The target is an mRNA interferase toxin of the RelE/StbE family, from a type II toxin-antitoxin system in Bdellovibrionota. The site spans helices, strands and loops, with hydrophobic patches bordered by charged side chains. The binder is a 91-residue miniprotein that meets it with two helices.

Target sequence: MYAVDLSRVEKQLRKIPNEIVARLQRWARTVEEFGLPEARKVKGYHDEPLHGQRRGQRSIRLGIKWRAIYGESESDELIMVIVEEITPHDYRTK

Starting binder: MEEEEDDDDEKLKKLRKKRARLEILKEFLKSMKKSTKRFEEWVKEIKKEPENKDDSDNPKLEFLERFKENHKKIMKIIEKKIKKLERELSQ

In silico complex, binder last:
Amino acid sequence: MYAVDLSRVEKQLRKIPNEIVARLQRWARTVEEFGLPEARKVKGYHDEPLHGQRRGQRSIRLGIKWRAIYGESESDELIMVIVEEITPHDYRTK
Amino acid sequence: MEEEEDDDDEKLKKLRKKRARLEILKEFLKSMKKSTKRFEEWVKEIKKEPENKDDSDNPKLEFLERFKENHKKIMKIIEKKIKKLERELSQ
Repeated sequence: MYAVDLSRVEKQLRKIPNEIVARLQRWARTVEEFGLPEARKVKGYHDEPLHGQRRGQRSIRLGIKWRAIYGESESDELIMVIVEEITPHDYRTK
Repeated sequence: MEEEEDDDDEKLKKLRKKRARLEILKEFLKSMKKSTKRFEEWVKEIKKEPENKDDSDNPKLEFLERFKENHKKIMKIIEKKIKKLERELSQ
């Protein structure tokens, strides 16, 4: 079972545009209904792994300027997809 | 010399795994309780806006209400799993 945890980014959600919130919501619903593997097949999100200090985490695009960074944690058949940060910057820059 | 160490080691491994699972579930529950409380506060703020010309903020309100309800369902599942693990660890 998949659940998306947005508790760490609530303050950031208040600051982002409505259209970006809607895109995040659609992604989160896809993850919860169909699982993370199916959500990663959606090419528009550009889901890709991160490296360095964020190794084990991944990034999705919610728009030209917006990214969400997430990780996974599992216990007892529950996979929590934890959104760690929503940022207006490109984290791919060194 | 070394007859039943595999059984004892395996039993100890299982207990450690259950303890780790319990701690992760407790962190999940704590995080979701915090999130639910903050989402409730945010919903109240949106509903108080006197300039709310109708529907401009409906995407955020719809998102928050749906997320809040989903979090409540997930928290009940987590609480059941925590209780099960606590009973197993007390045996």

All structures and binding changes here are computed, not measured. Each mutant carries substitutions in the binder and is compared with the running best, initially the starting design.

For the Arg21His + Ser35Lys mutant, which way does binding move?

Prediction: Sharply downward, and the mutant is dropped. Arg21 originally forms a salt bridge with target Asp76, and Ser35 rests against target Ser7. The mutant cannot be placed reliably, so a lost charge pair or crowding by the long lysine are only possible causes.

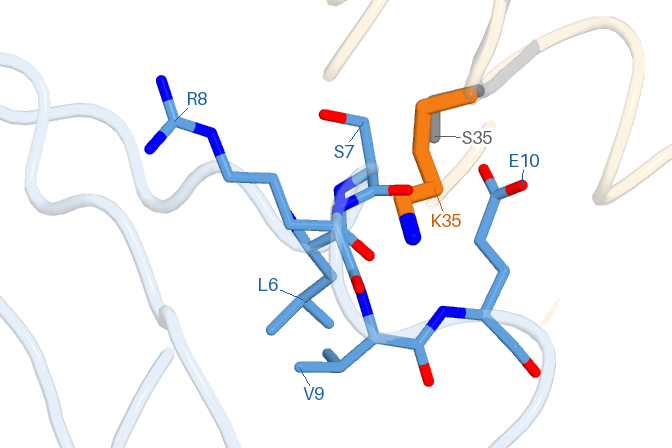
Ser35Lys laid onto the earlier pose near target Ser7 and Glu10, with the old side chain gray, the new one orange and target residues blue. Throughout, dashed lines are the polar contacts of just the one model drawn; a bond that most other predictions lack is treated as absent in the text.

Does Phe67Tyr + Lys81Gln enhance binding?

Prediction: No, it greatly reduces binding. In the running best, Phe67 touches target Leu6 and Lys81 hydrogen-bonds to the backbone of target Asp76. An added hydroxyl may be awkward beside leucine, but no dependable structure emerges to show which substitution matters.

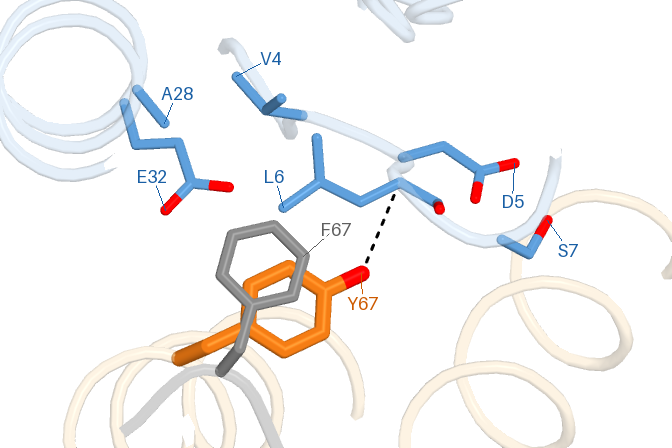
Phe67Tyr near target Val4, Leu6 and Ala28.

Is binding lower or higher after Phe28Leu + Ser35Arg + Phe39Asn?

Prediction: Much lower. Phe28 covers target Ser73, Leu78 and Met80, while Phe39 meets target Leu6 and Glu10. The new arrangement is uncertain, but removing both rings probably sacrifices hydrophobic packing, and arginine may crowd target Ser7.

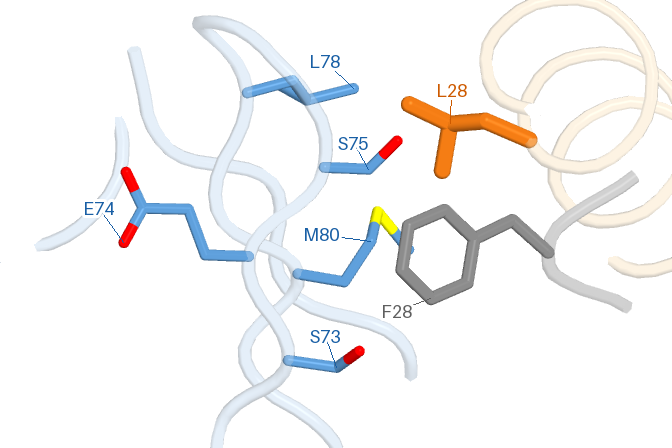
Phe28Leu beside target Ser73, Leu78 and Met80.

In which direction does Leu25Asn + Arg38Val + Phe67His take binding?

Prediction: Downward; binding deteriorates. Asn25 trades packing against target Ser75 and Asp76 for a hydrogen bond to that serine, and Val38 still touches target Glu10. His67 leaves target Leu6 for Ala28 and Glu32, hydrogen-bonding to the latter. The binder shifts, and the new polar contacts apparently fail to repay what is lost.

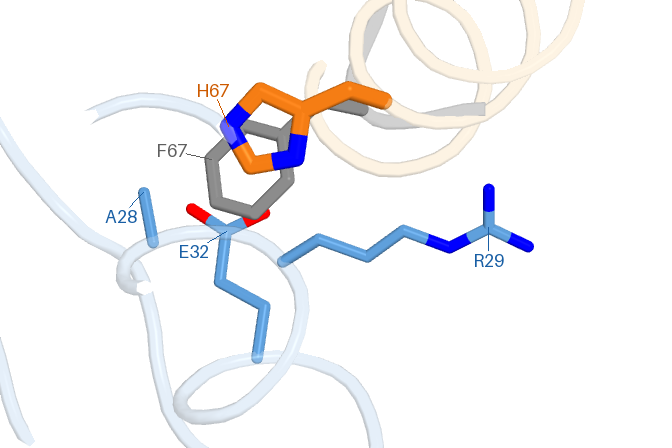
Phe67His near target Ala28 and Glu32, with the old binder laid onto the new pose.

Does the Ser31Thr + Arg66Glu mutant bind more strongly?

Prediction: No, binding is about the same, and the starting design stays. Glu66 turns a like-charge encounter with target Arg29 into a salt bridge and hydrogen-bonds to target Gln25. Thr31, however, loses the serine's hydrogen bonds to target Asp5 and Ser7. The effects may cancel, or both may be small.

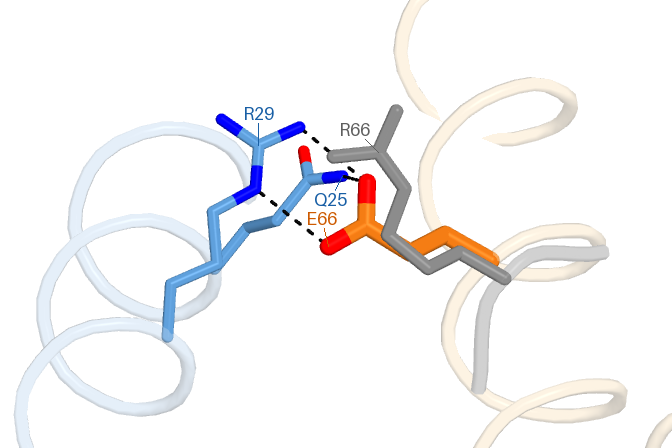
Arg66Glu beside target Gln25 and Arg29.

Is binding lower or higher with Phe28Leu + Ser35Asn + Lys60His?

Prediction: Far lower, with no trustworthy placement of the binder. Lys60 normally hydrogen-bonds to the backbone of target Ile16, which histidine may be too short to reach. Leucine also offers target Leu78 and Met80 less surface, while asparagine adds bulk by target Ser7.

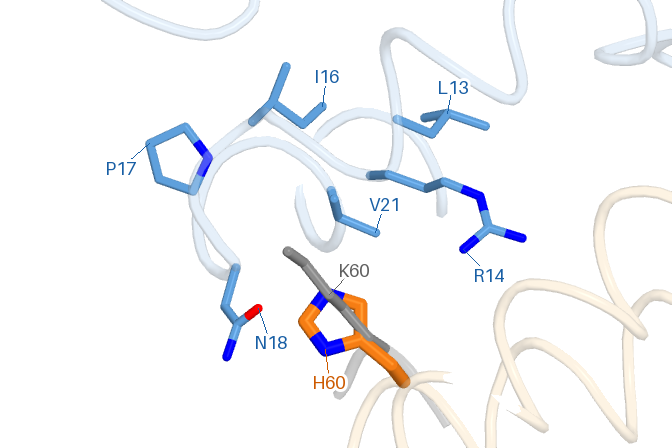
Lys60His laid onto the earlier pose near target Ile16, Asn18 and Val21.

For Leu25Glu + Glu45Arg + Asn70Glu, what is the direction of any change in binding?

Prediction: Steeply downward. The original residues contact target Asp76, Arg14 and Glu32, respectively, Glu45 through a salt bridge. Each replacement would face a charge of its own sign, so repulsion is plausible, although the mutant's contacts remain unresolved.

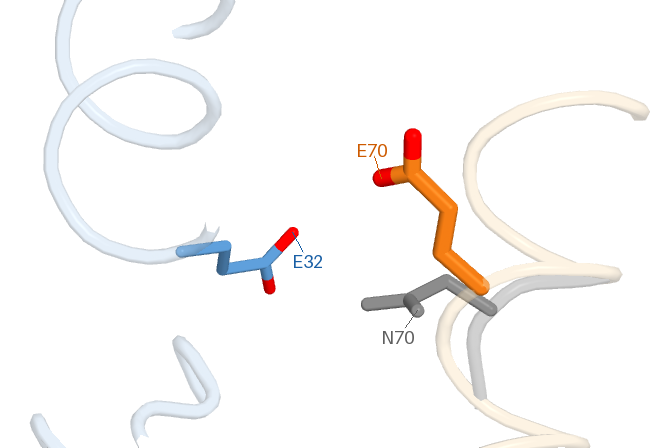
Asn70Glu laid onto the earlier pose beside target Glu32.

Does Trp42Gln + Lys60Met + Lys81Arg improve binding?

Prediction: No, it weakens binding severely. Trp42 lies against target Leu13 and Arg14, and both lysines donate hydrogen bonds to the target backbone. Glutamine lacks the broad ring and methionine cannot donate such a bond, but without a credible model of the complex these remain inferences.

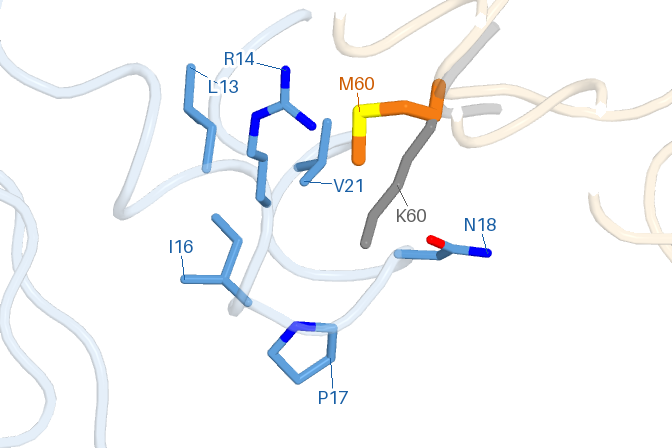
Lys60Met laid onto the earlier pose near target Arg14, Ile16 and Val21.

Is binding lower or higher after Arg66Tyr + Asn70Arg?

Prediction: Higher, and this mutant becomes the running best. Tyr66 removes a positive charge beside target Arg29, lies along target Gln25 and Arg29, and hydrogen-bonds to target Glu32. Arg70 replaces a hydrogen bond to that same glutamate with a salt bridge. Better charge matching and packing probably contribute, though neither substitution is tested alone.

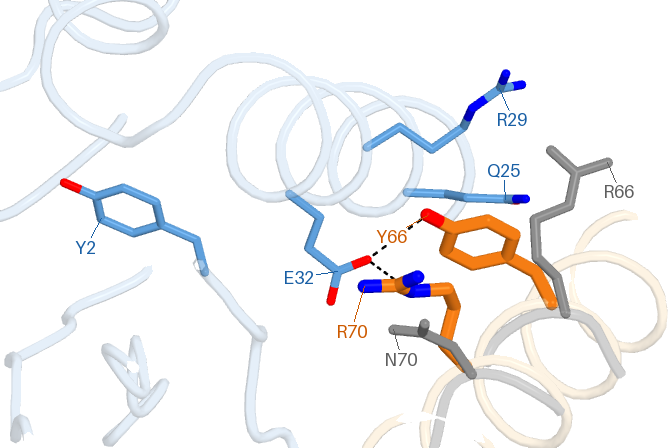
Arg66Tyr + Asn70Arg with target Tyr2, Gln25, Arg29 and Glu32.

Which way does binding go with Ile24Asn + Pro59Leu + Phe63Leu?

Prediction: Downward, by a large margin. Phe63 nestles among target Leu6, Leu13, Val21, Leu24 and Gln25, whereas Leu63 loses all three leucines, probably leaving this patch underfilled. Asn24 only grazes target Ser75, and Leu59 keeps the contact with target Asn18. Binder Lys60 also loses its hydrogen bond to target Ile16.

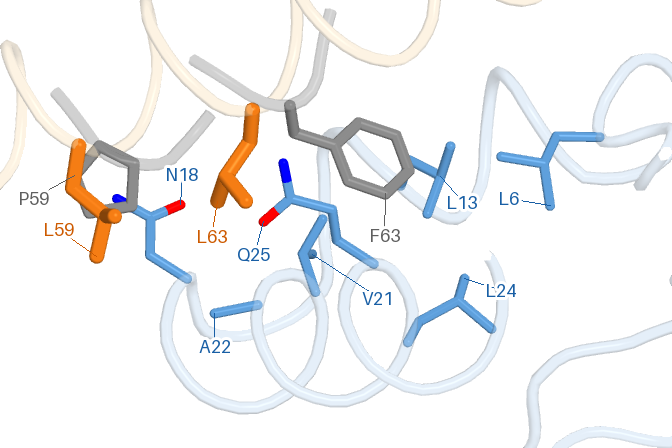
Phe63Leu + Pro59Leu near target Leu6, Leu13, Asn18 and Val21.

Does Arg21Asp + Arg38Val + Ile77Val enhance binding?

Prediction: Yes, and all three substitutions join the running best. Asp21 adds a hydrogen bond to target Ser75, and binder Lys81 takes over the salt bridge to target Asp76. Val38 and Val77 still touch target Glu10 and Met1, respectively. The contacts explain the gain only partly, since Asp21 now sits near a like charge and Arg38's salt bridge to target Glu10 is gone.

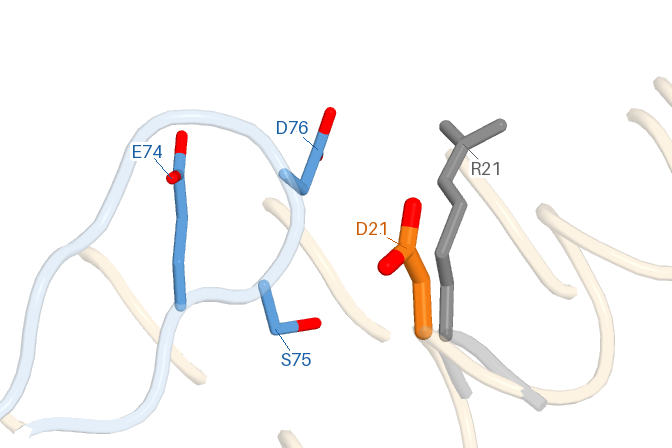
Arg21Asp beside target Glu74, Ser75 and Asp76.

Does Arg70Asn + Ile78Met + Lys81Tyr leave binding lower or higher?

Prediction: Much lower. Asn70 keeps only a hydrogen bond to target Glu32, and Tyr81 moves from target Asp76 to Glu77, so both positions lose salt bridges. Binder Asp21 also loses its hydrogen bonds to target Ser75. These losses seem to outweigh Met78's added contact with target Met80.

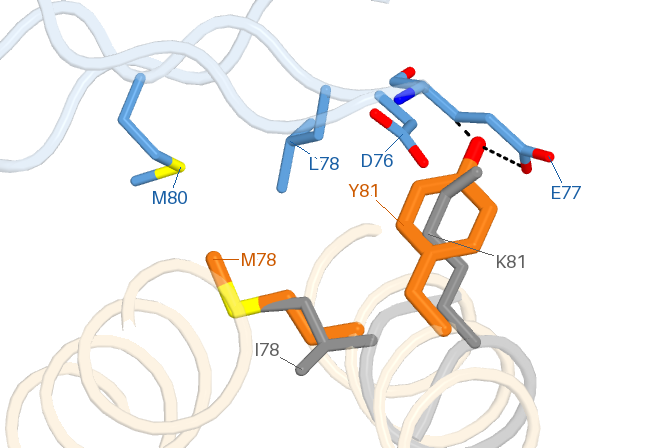
Lys81Tyr + Ile78Met with target Asp76, Glu77, Leu78 and Met80.

For the Asp6Leu + Phe67Asn mutant, which way does binding move?

Prediction: Downward; binding weakens. Binder position 6 has no lasting target contact in either form. Asn67 gives up the ring's packing against target Val4, Leu6 and Ala28 for a hydrogen bond to target Gln25, and binder Tyr66 loses its bond to target Glu32. Position 67 is therefore the likelier cause.

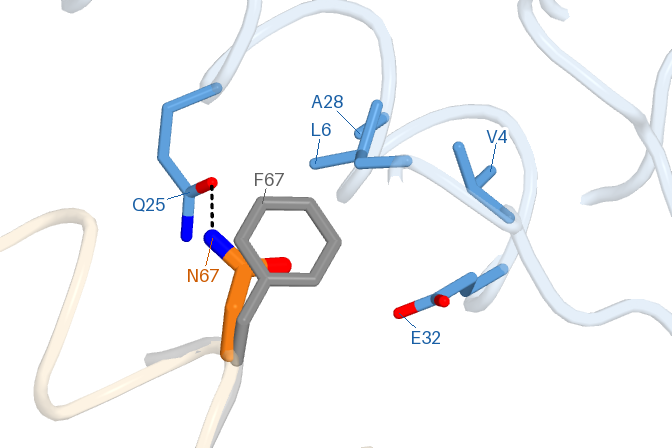
Phe67Asn among target Val4, Leu6, Gln25 and Ala28.

Does Ser35Thr + Ile74Val strengthen binding?

Prediction: No, binding is essentially unaltered, and neither substitution is kept. Thr35 retains the hydrogen bond to target Glu10 but loses the one to the backbone of target Ser7. Val74 still meets target Ala3 and adds Met1. These conservative changes appear to be tolerated together.

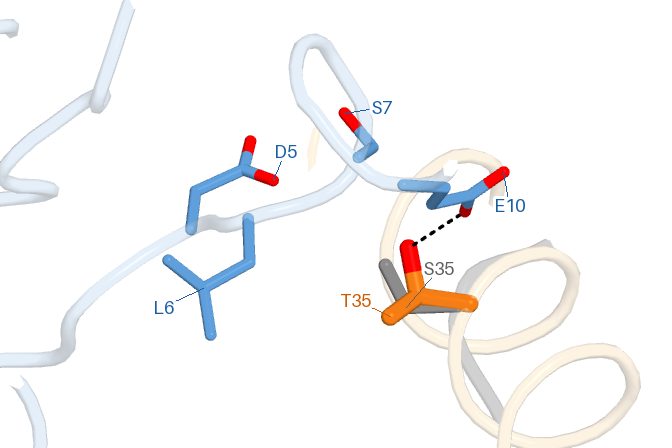
Ser35Thr near target Ser7 and Glu10.

Is binding lower or higher after Lys34His + Tyr66Glu?

Prediction: Lower. His34 gains a hydrogen bond to target Glu10, which lysine scarcely reaches. Glu66 bonds with target Gln25 and forms a salt bridge with target Arg29, but the tyrosine's bond to target Glu32 disappears, and binder Arg70 now lies close to the like-charged Arg29. The new salt bridge seemingly cannot replace what tyrosine supplies.

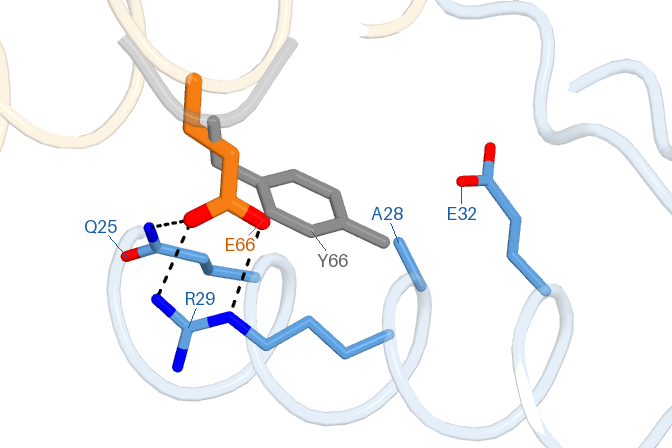
Tyr66Glu near target Gln25, Arg29 and Glu32.

In which direction does Asn58Gly + Pro59Val take binding?

Prediction: There is no clear change, so the running best stands. Loop position 58 has no persistent target contact before or after. Val59 extends proline's contact with target Asn18 to Val21 and Ala22, and binder Asp54, Asp55 and Asp57 gain hydrogen bonds to that asparagine. Why these additions bring no gain is unclear.

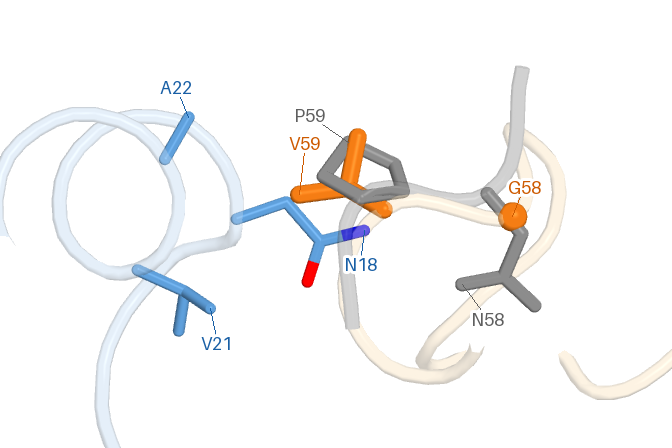
Pro59Val + Asn58Gly near target Asn18, Val21 and Ala22.

The overall best design carries Arg21Asp + Arg38Val + Arg66Tyr + Asn70Arg + Ile77Val and is predicted to bind far better than the start.

Final binder: MEEEEDDDDEKLKKLRKKRADLEILKEFLKSMKKSTKVFEEWVKEIKKEPENKDDSDNPKLEFLEYFKERHKKIMKVIEKKIKKLERELSQ

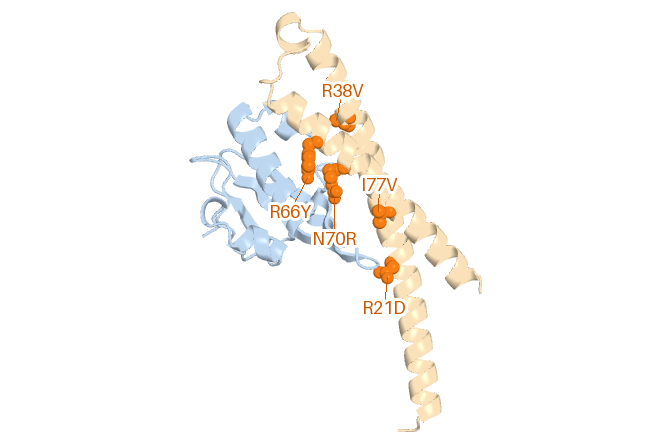
The whole final complex, with the target pale blue, the binder pale orange and side chains that differ from the start as orange spheres.

What does this target want from a binder?

The predictions favor an aromatic core: Phe28 on target Leu78 and Met80, with Phe39, Trp42, Phe63 and Phe67 over the patch around target Leu6 and Leu13. At the edges they favor Tyr66 and Arg70 together at target Glu32, Glu45 opposite target Arg14, Lys81 at target Asp76, and Lys60 reaching the target backbone. Position 35 appears to suit a small hydroxyl side chain, while Asp21, Val38 and Val77 are favored as a set.

The predictions disfavor shrinking the core rings or making them more polar, putting long side chains at position 35, and introducing several like-charge pairings at once. Because every mutant combines substitutions, these preferences for individual positions remain inferences.